# Binding a mixed polar and hydrophobic surface on a GFA family protein

The site considered here, on a GFA family protein from Mesorhizobium, interleaves greasy side chains with charged ones across a strand and a nearby helix. A binder must cover the hydrophobic surface without leaving buried charges or backbone groups short of partners. The effects that follow come from structures and outcomes that a model predicts, so real binding may differ.

Target sequence: MAHDPIDTLGKATRHNMLVKAECSCGNVRYCRSADLMMVYGGGADPLKLKFDCSRCKPQITITLLEVHPEHLPKRLMIHKPMKIDGKIHWTTERFRG

Starting minibinder, 81 residues: QLPIEINKDIVIYSALMMIKGNKIIIMLNYFDKKTKEYRVRTYTIIGKSKLEAYREGARFFERLGYTENARILRDLIAELQ

Predicted complex (target, then binder):
């Protein structure tokens, strides 16, 4: 039984969690909760985040994942945001732990 | 490349940047092994110009060992020149 649900990006960050966004079309993105806080703030509910998919607008499934190497893809790429003069740019990099 | 162990107690697992004009805000997300807590530290770079700020930022990430952010800043420097 869970006593303290992880319902904010701040809480997810304290547990070093990844946010997996899976589109019904099969596209999958992984983000660090800590990185998403820059975009959405630490009070935002990670399961209510809105991710755009140019191919599958309405059907995004969001899952919170703990970092367990045995349970993650061996070659995992994460998407990381950055802000440059108010614009959000997304880059990818290999997840290394 | 992240994560980066600075010393026996501190591991940085995320380093974000927000760039506005000649100002770069760097957020370091790290794990403190002594307290077993994930914490955030913010570092602000303010240059006399965009170029100076980007150069200082690139040096910061190079010293940290996070080459991806240093490369992004070096690319921005090239665009100014």
């Amino acid at each position: 039984m869970a006593h303290d649900p992880i319902d904010t990006l701040g809480k997810a960050t304290r547990h070093n969690m990844l946010v997996k966004a899976e589109c019904s079309c099969g596209n999958v993105r992984y983000c660090r909760s800590a990185d998403l806080m820059m975009v959405y703030g630490g009070g935002a509910d990670p399961l209510k985040l809105k991710f755009d998919c140019s191919r599958c607008k309405p059907q995004i499934t969001i899952t919170l994942l703990e970092v367990h190497p045995e349970h993650l893809p061996k070659r995992l790429m994460i998407h990381k945001p950055m802000k440059i003069d108010g614009k959000i740019h997304w880059t990818t990099e290999r997840f290394r732990g | 490349q992240l994560p980066i162990e600075i010393n026996k107690d501190i591991v940085i697992y995320s380093a974000l940047m927000m760039i506005k004009g000649n100002k770069i805000i760097i957020m370091l997300n790290y794990f403190d092994k002594k307290t077993k807590e994930y914490r955030v530290r913010t570092y602000t770079i303010i240059g006399k110009s965009k170029l100076e700020a980007y150069r200082e930022g690139a040096r910061f990430f190079e010293r940290l060992g996070y080459t991806e952010n240093a490369r992004i800043l070096r690319d921005l420097i090239a665009e100014l020149q």

At the outset, the binder's second strand runs from target Arg32 past Met38 to the segment between Lys80 and Asp85. Its other strands, its loops and its second helix supply the surrounding contacts. Each design edits the binder and is compared with the parent sequence, the best one found up to that point.

## The strand edge and the adjoining helix

The first design combines Q1E, A15L and K20Y. Binder Gln1, Ala15 and Lys20 only graze target Arg96, Lys80 and Asp85, respectively. Together the edits are predicted to be severely damaging, and the model cannot place the binder with confidence. Larger side chains at 15 and 20 may crowd the strand, but no single edit can be blamed.

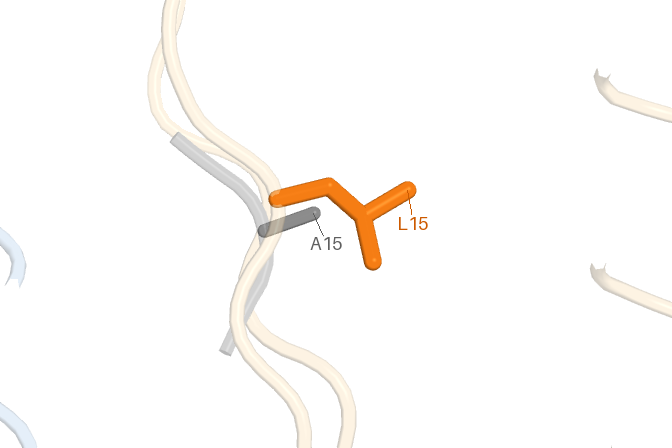
The A15L edit, with no target residue near enough to draw; close-ups show the old side chain in gray, the new one in orange and target residues in blue. Dashes in these pictures mark polar contacts in a single prediction; the text goes by what most predictions agree on, which may be fewer bonds.

M17I replaces a methionine that rests against target Met82. This design is predicted to bind more tightly and becomes the parent sequence. Ile17 keeps the contact and adds a main-chain hydrogen bond with target Lys83. Beta-branched residues favor extended conformations, which may help the strands pair in this background.

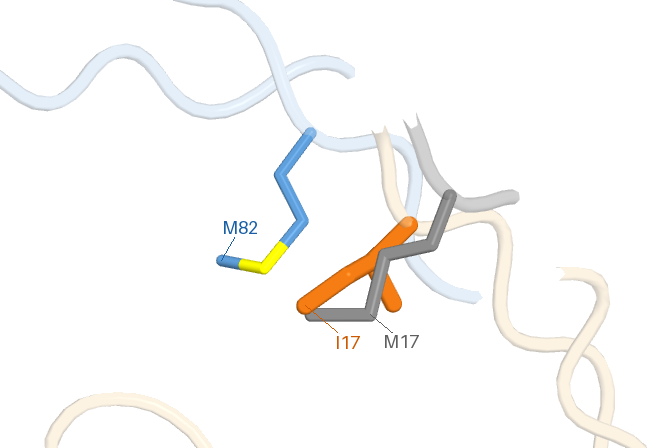
M17I beside target Met82.

A15N and N69S both concern target Lys80, which binder Ala15 brushes and Asn69 hydrogen-bonds. Much weaker binding is predicted. The Asn15 backbone bonds to Lys80, Ser69 meets target Met82, and binder Lys50 forms a salt bridge with target Asp85. However, binder Leu16 leaves Lys80, and Tyr66 loses its bonds to Lys80 and target Glu93. The region appears to rearrange unfavorably, through either edit or both.

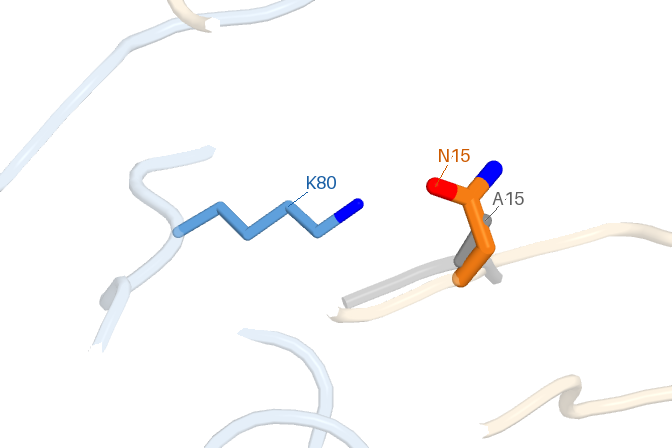
A15N with target Lys80.

In the second helix, E68P removes a negative charge close to target Glu93, while L76F enlarges a leucine lying against target Ile84. The pair is predicted to be highly damaging. Neither new residue holds a contact, the binder moves, and Ile17 loses its pairing with target Lys83. Proline may distort the helix, or the ring may fit poorly, outweighing any relief of repulsion.

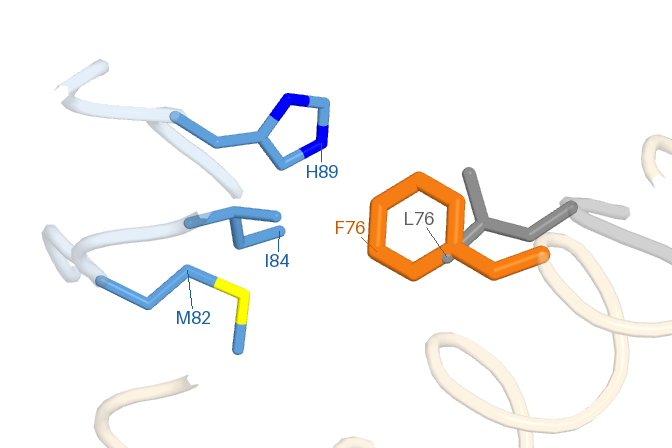
L76F near target Met82, Ile84 and His89.

## The surface around target Met38

L16R is tested with I72L. Binder Leu16 sits against target Asp35, Met38 and Lys80, and Ile72 against Met82 and Thr91. The design is predicted to bind far more weakly, with no reliable arrangement of the complex. Arginine could be costly beside a methionine and a lysine despite the nearby aspartate, although the reshaped side chain at 72 may also contribute.

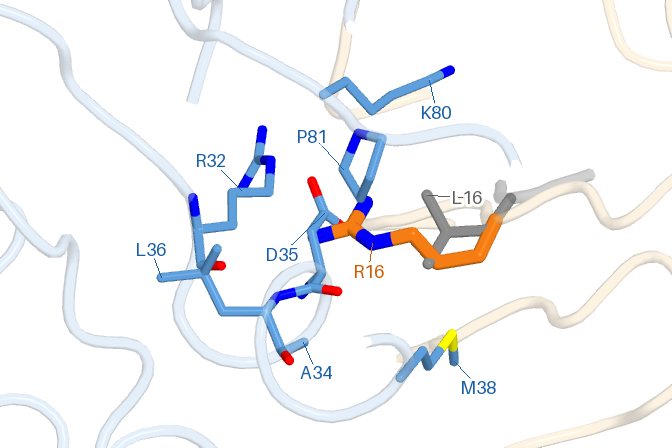
L16R, laid onto the parent's pose, with target residues including Asp35, Met38 and Lys80.

L16F alone puts an aromatic ring in place of the same leucine, between target Asp35, Met38 and Lys80. The edit is predicted to be tolerated, with no clear gain, so the parent sequence stands. Phe16 keeps Met38 and reaches target Val39, Pro81 and Met82, while binder Val40 also meets Met38. These hydrophobic contacts may simply compensate for those surrendered.

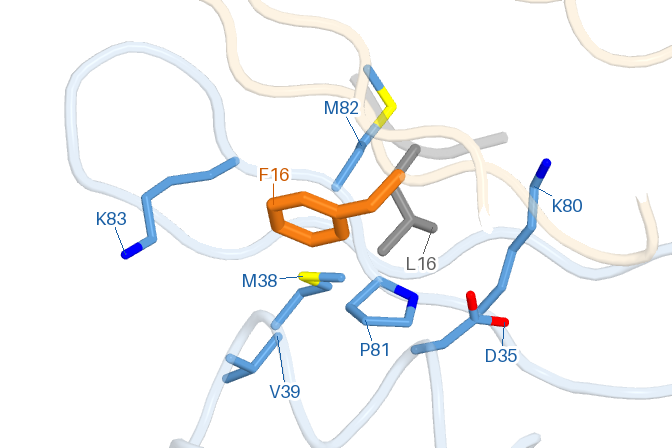
L16F among target Asp35, Met38, Val39 and Lys80 to Lys83.

The next design joins Y13L, G57A and the reversion I17M. Binder Tyr13 lies against target Arg32 and Ala34 and bonds to Arg32 through its backbone. Ile17 touches target Met82 and pairs with Lys83, whereas Gly57, in the first helix, has no lasting contact. The combination is predicted to be advantageous, and all three edits are carried forward.

Leu13 retains only the backbone bond, and binder Asn69 releases target Lys80. Met17 preserves the Met82 contact and the Lys83 pairing, so that pairing does not require isoleucine. Alanine may stabilize the helix, but the contacts do not explain the gain.

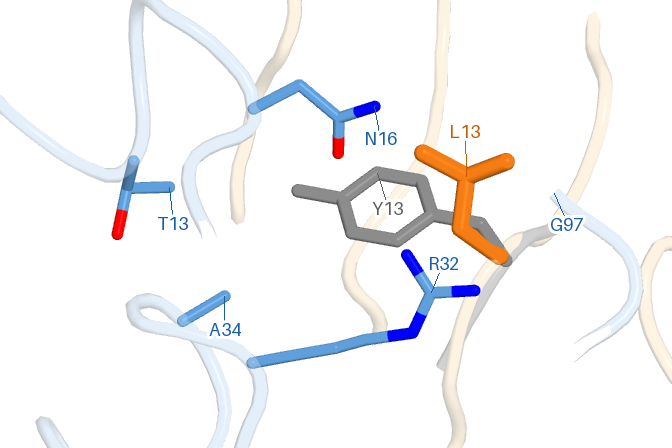
Y13L with target Thr13, Asn16, Arg32, Ala34 and Gly97.

L16F returns on this new parent sequence, where Leu16 touches target Pro81 as well as Asp35, Met38 and Lys80. Predicted binding is essentially unchanged, and the edit is not kept. The ring covers Met38, Val39, Pro81 and Met82, and binder Met27 gains target Ala34. Binder Met18 loses Met38 and Pro3 loses target Gly97, again suggesting an even exchange.

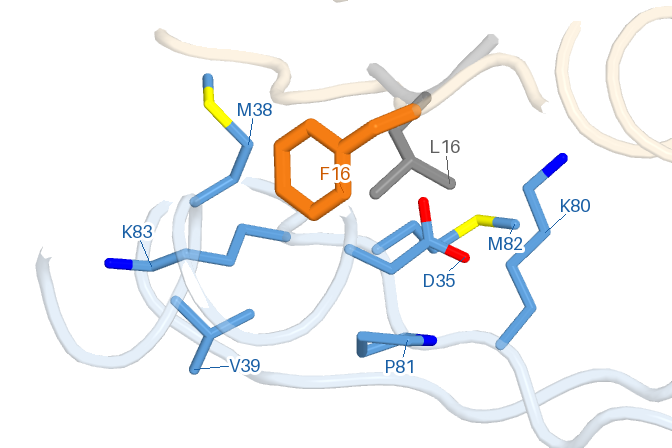
L16F with target Met38, Val39, Pro81, Met82 and their neighbors.

## The flanks of the central strand

P3S and Y38W alter binder Pro3, which leans on target Arg96 and Gly97, and Tyr38, which lies against target Arg14 and Asn16. Weaker binding is predicted. Ser3 makes no persistent contact, and Trp38 trades Arg14 for target His15. Binder Tyr66 loses its hydrogen bonds, and Asn69 replaces Ile72 against target Met82. Either the loss of proline's rigidity or tryptophan's bulk could unsettle the fit.

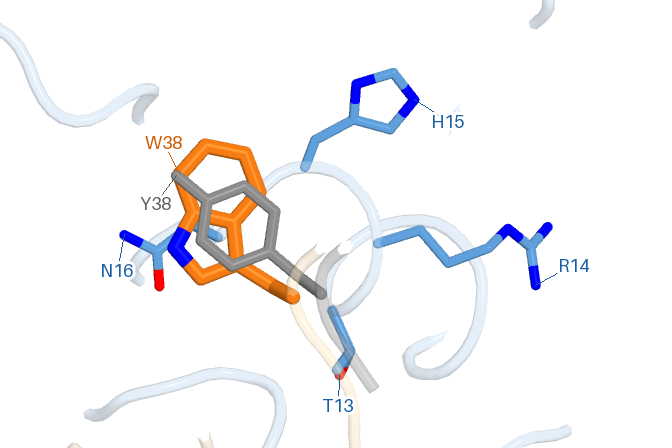
Y38W beside target Thr13, Arg14, His15 and Asn16.

L13K, L16F and E68H come next. Binder Leu13 bonds through its backbone to target Arg32, Leu16 occupies the patch around target Met38, and Glu68 has no stable partner. The set is predicted to be tolerated but no better than the parent sequence, which stays.

Lys13 keeps the Arg32 bond and hydrogen-bonds to the backbone of target Gly97. Phe16 extends to target Lys83, and His68 just reaches Thr91. As with L16F alone, binder Met27 gains a contact while Pro3 and Met18 lose ground, so the changes may cancel.

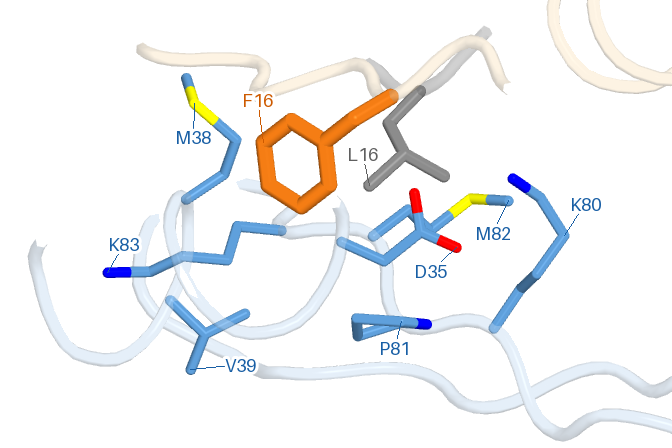
L16F with target Met38, Val39 and Lys80 to Lys83.

Another design combines L13K with L16S and L64I. Leu13 again holds target Arg32, Leu16 touches target Asp35, Met38, Lys80 and Pro81, and Leu64 makes no regular contact. No appreciable change in binding is predicted, and the edits are set aside.

Lys13 exchanges Arg32 for target Gly97, Ser16 only skims the patch, and binder Met17 loses its pairing with target Lys83. Binder Ile25 and Met27 now reach target Met38 and Ala34, respectively, and may compensate. A large side chain at 16 thus appears dispensable in this setting.

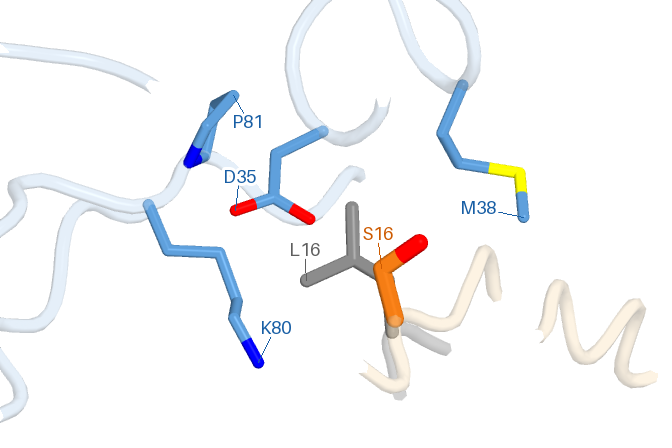
L16S with target Asp35, Met38, Lys80 and Pro81.

Y38P, on its own, replaces the tyrosine in the binder's fourth strand that meets target Arg14 and Asn16. It is predicted to be severely damaging. Pro38 touches target Thr13 and Arg14, and binder Val40 and Asn69 gain contacts. Binder Pro3, Leu13 and Met18, however, lose target Arg96, Arg32 and Met38, respectively. Proline lacks an amide hydrogen and suits strands poorly, so a distorted sheet could explain such scattered losses.

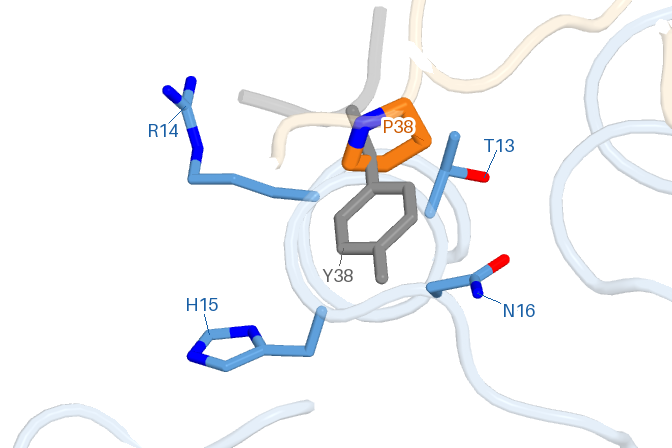
Y38P with target Thr13 to Asn16.

L2N accompanies I19W. Binder Leu2 lightly touches target Lys80, Glu93 and Arg96, while Ile19 rests on Ile84 and pairs its main chain with Lys83 and Asp85. The model predicts much weaker binding. Asn2 hydrogen-bonds to Arg96, and Trp19 adds target Met82 to its existing contacts. Binder Pro3 loses target Gly97, and Tyr66 loses its hydrogen bonds. The indole may be too bulky, or the asparagine may displace the binder's N-terminus.

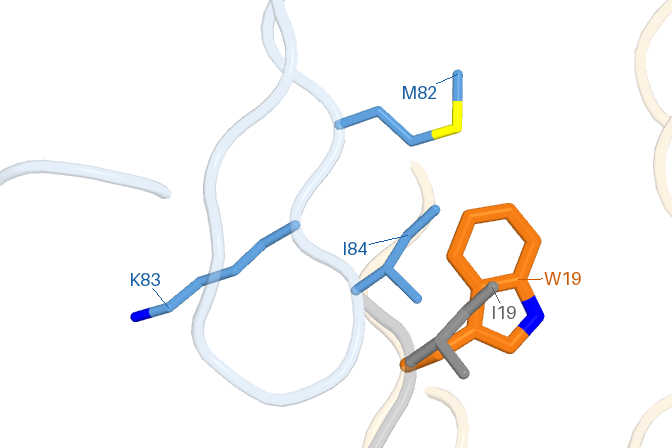
I19W against target Met82, Lys83 and Ile84.

P3S is then combined with L13Y and M18L. Binder Pro3 contacts target Arg96 and Gly97, Leu13 bonds to Arg32, and Met18 lies against Met38 and Lys83. These edits are predicted to be very damaging, leaving the binder's position uncertain. Earlier parents accommodate Tyr13, so suspicion falls more on the lost proline or the branched leucine at 18, though neither is isolated.

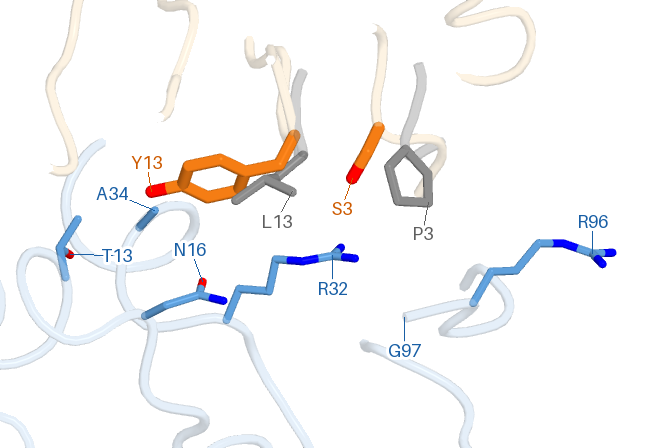
L13Y and P3S, with target residues including Arg32, Ala34, Arg96 and Gly97.

## The polar rim and its hydrophobic neighbors

Y66V removes a loop tyrosine that hydrogen-bonds to target Lys80 and Glu93 and lies against the latter. The edit is predicted to be tolerated, without displacing the parent sequence. Val66 has no lasting contact with the target. Water probably competes for these polar partners, and the loss of the tyrosine's bonds in earlier designs is unlikely by itself to explain their decline.

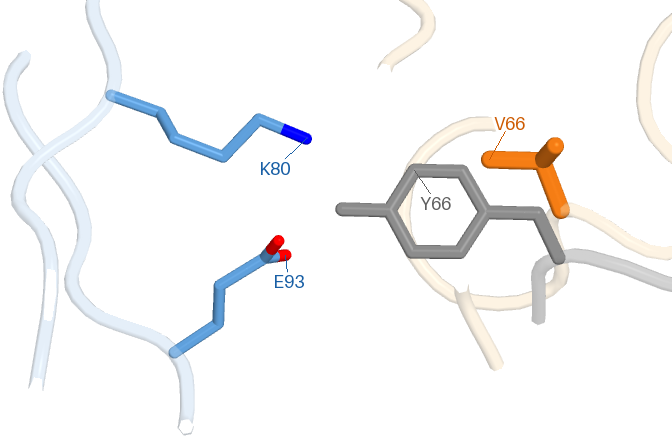
Y66V near target Lys80 and Glu93.

L16F and E68H now appear as a pair. Leu16 contacts target Asp35, Met38, Lys80 and Pro81, while Glu68 has no steady partner. This design is predicted to bind more tightly and becomes the parent sequence. Phe16 spans target Met38, Pro81, Met82 and Lys83, His68 hydrogen-bonds to Thr91, and binder Met27 gains target Ala34. Binder Pro3, Met18 and Tyr66 give up target Gly97, Met38 and Lys80, respectively.

Since L16F alone is neutral, histidine seems to tip the balance, perhaps by offering a hydrogen bond while removing a negative charge near target Glu93. Whether it needs Phe16 is untested. The same pair brings no gain alongside L13K, suggesting that the lysine carries a cost.

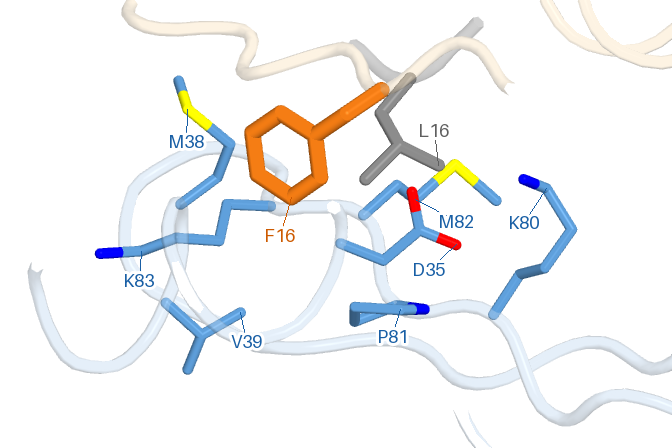
L16F with target Met38, Pro81, Met82, Lys83 and nearby residues.

F16Y, G21A and Y66A alter the ring over target Met38 and Met82, the glycine whose backbone bonds to target Asp85, and the tyrosine at target Glu93. Binding is predicted to be far weaker, and no dependable complex emerges. Given the tolerance of Val66, likelier causes are a hydroxyl forced into the hydrophobic patch or a loop conformation that needs glycine.

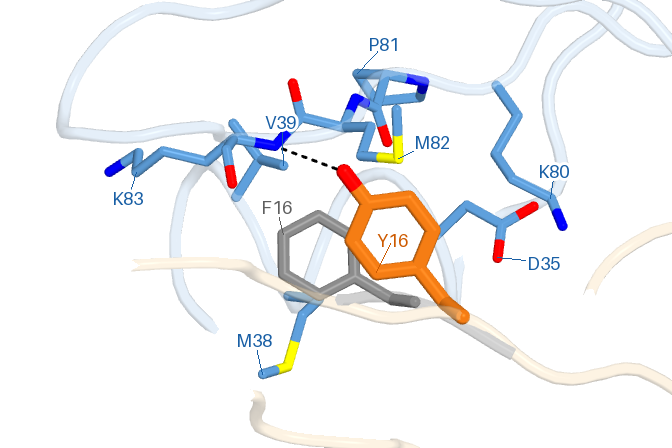
F16Y among target Met38, Val39 and Lys80 to Lys83.

L13K is paired with K20E. Binder Leu13 bonds through its backbone to target Arg32, and Lys20 grazes target Asp85. The result is predicted to be damaging. Lys13 keeps its bond and adds target Gly97, Glu20 stays at the fringe of Asp85, and binder Phe16 trades target Lys83 for Val39. Each edit puts like charges near one another, which could outweigh the new contact.

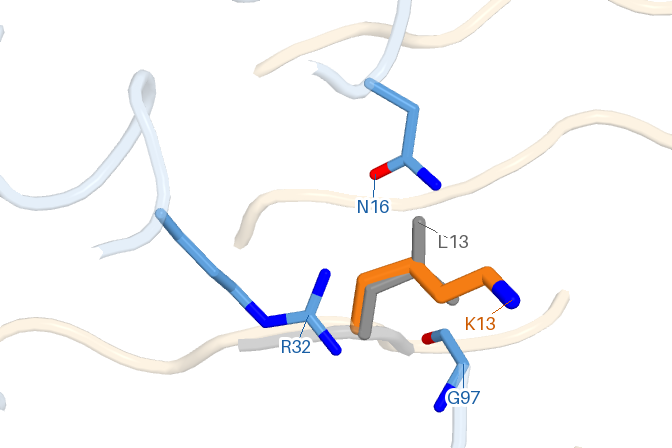
L13K with target Asn16, Arg32 and Gly97.

D9N, A15G and I72V change a loop aspartate with no regular contact, an alanine whose backbone bonds to target Lys80, and an isoleucine against target Met82. This design is predicted to bind more weakly. Gly15 and Val72 preserve those interactions, but binder Ser14 loses Lys80, Met27 loses target Ala34, and Val40 loses target Met37. New contacts with target His15, Arg32 and Val39 do not appear to compensate. Glycine may loosen the strand, and valine may cover Met82 less fully.

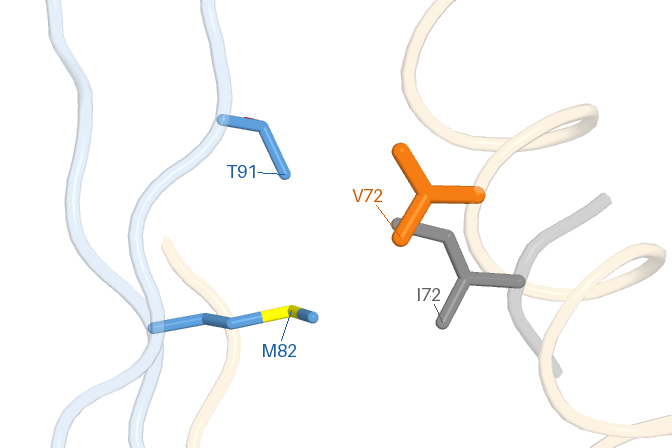
I72V beside target Met82 and Thr91.

## What the target asks of a binder

The best design overall carries Y13L, L16F, G57A and E68H. It is predicted to bind much more tightly than the starting sequence, with a confidently modelled interface.

Final sequence: QLPIEINKDIVILSAFMMIKGNKIIIMLNYFDKKTKEYRVRTYTIIGKSKLEAYREAARFFERLGYTHNARILRDLIAELQ

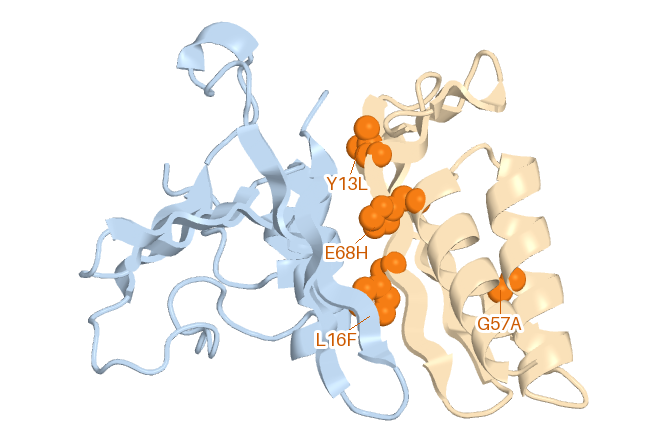
The final complex, with the target in pale blue, the binder in pale orange and side chains that differ from the start as orange spheres.

The predictions favor an intact second strand whose backbone bonds to target Arg32, Lys80, Lys83 and Asp85, with binder Ser14 bonding to target Asp35 and Lys80. Hydrophobic side chains accompany this pairing: Phe16 over target Met38 and Pro81 to Lys83, Met17 and Ile72 on Met82, Met18 on Lys83, and Ile19 on Ile84. Position 17 also accepts isoleucine, and position 16 accepts leucine or, in one combination, serine.

Around that center, the models favor leucine at 13, histidine at 68 facing target Thr91, and alanine within the helix at 57. They retain Pro3 against target Arg96, Tyr38 against Arg14 and Asn16, and Met27, Asn29 and Val40 along the target helix. Tyr66 appears replaceable despite its hydrogen bonds.

The clearest thing to avoid is proline at 38. Evidence from combined edits also argues against proline at 68, replacing Pro3, Ala15 or Gly21, placing arginine or tyrosine at 16, adding bulk at 19 or 76, and setting like charges beside target Arg32 or Asp85. In these predictions, an added contact is of little value if it disturbs the fit elsewhere.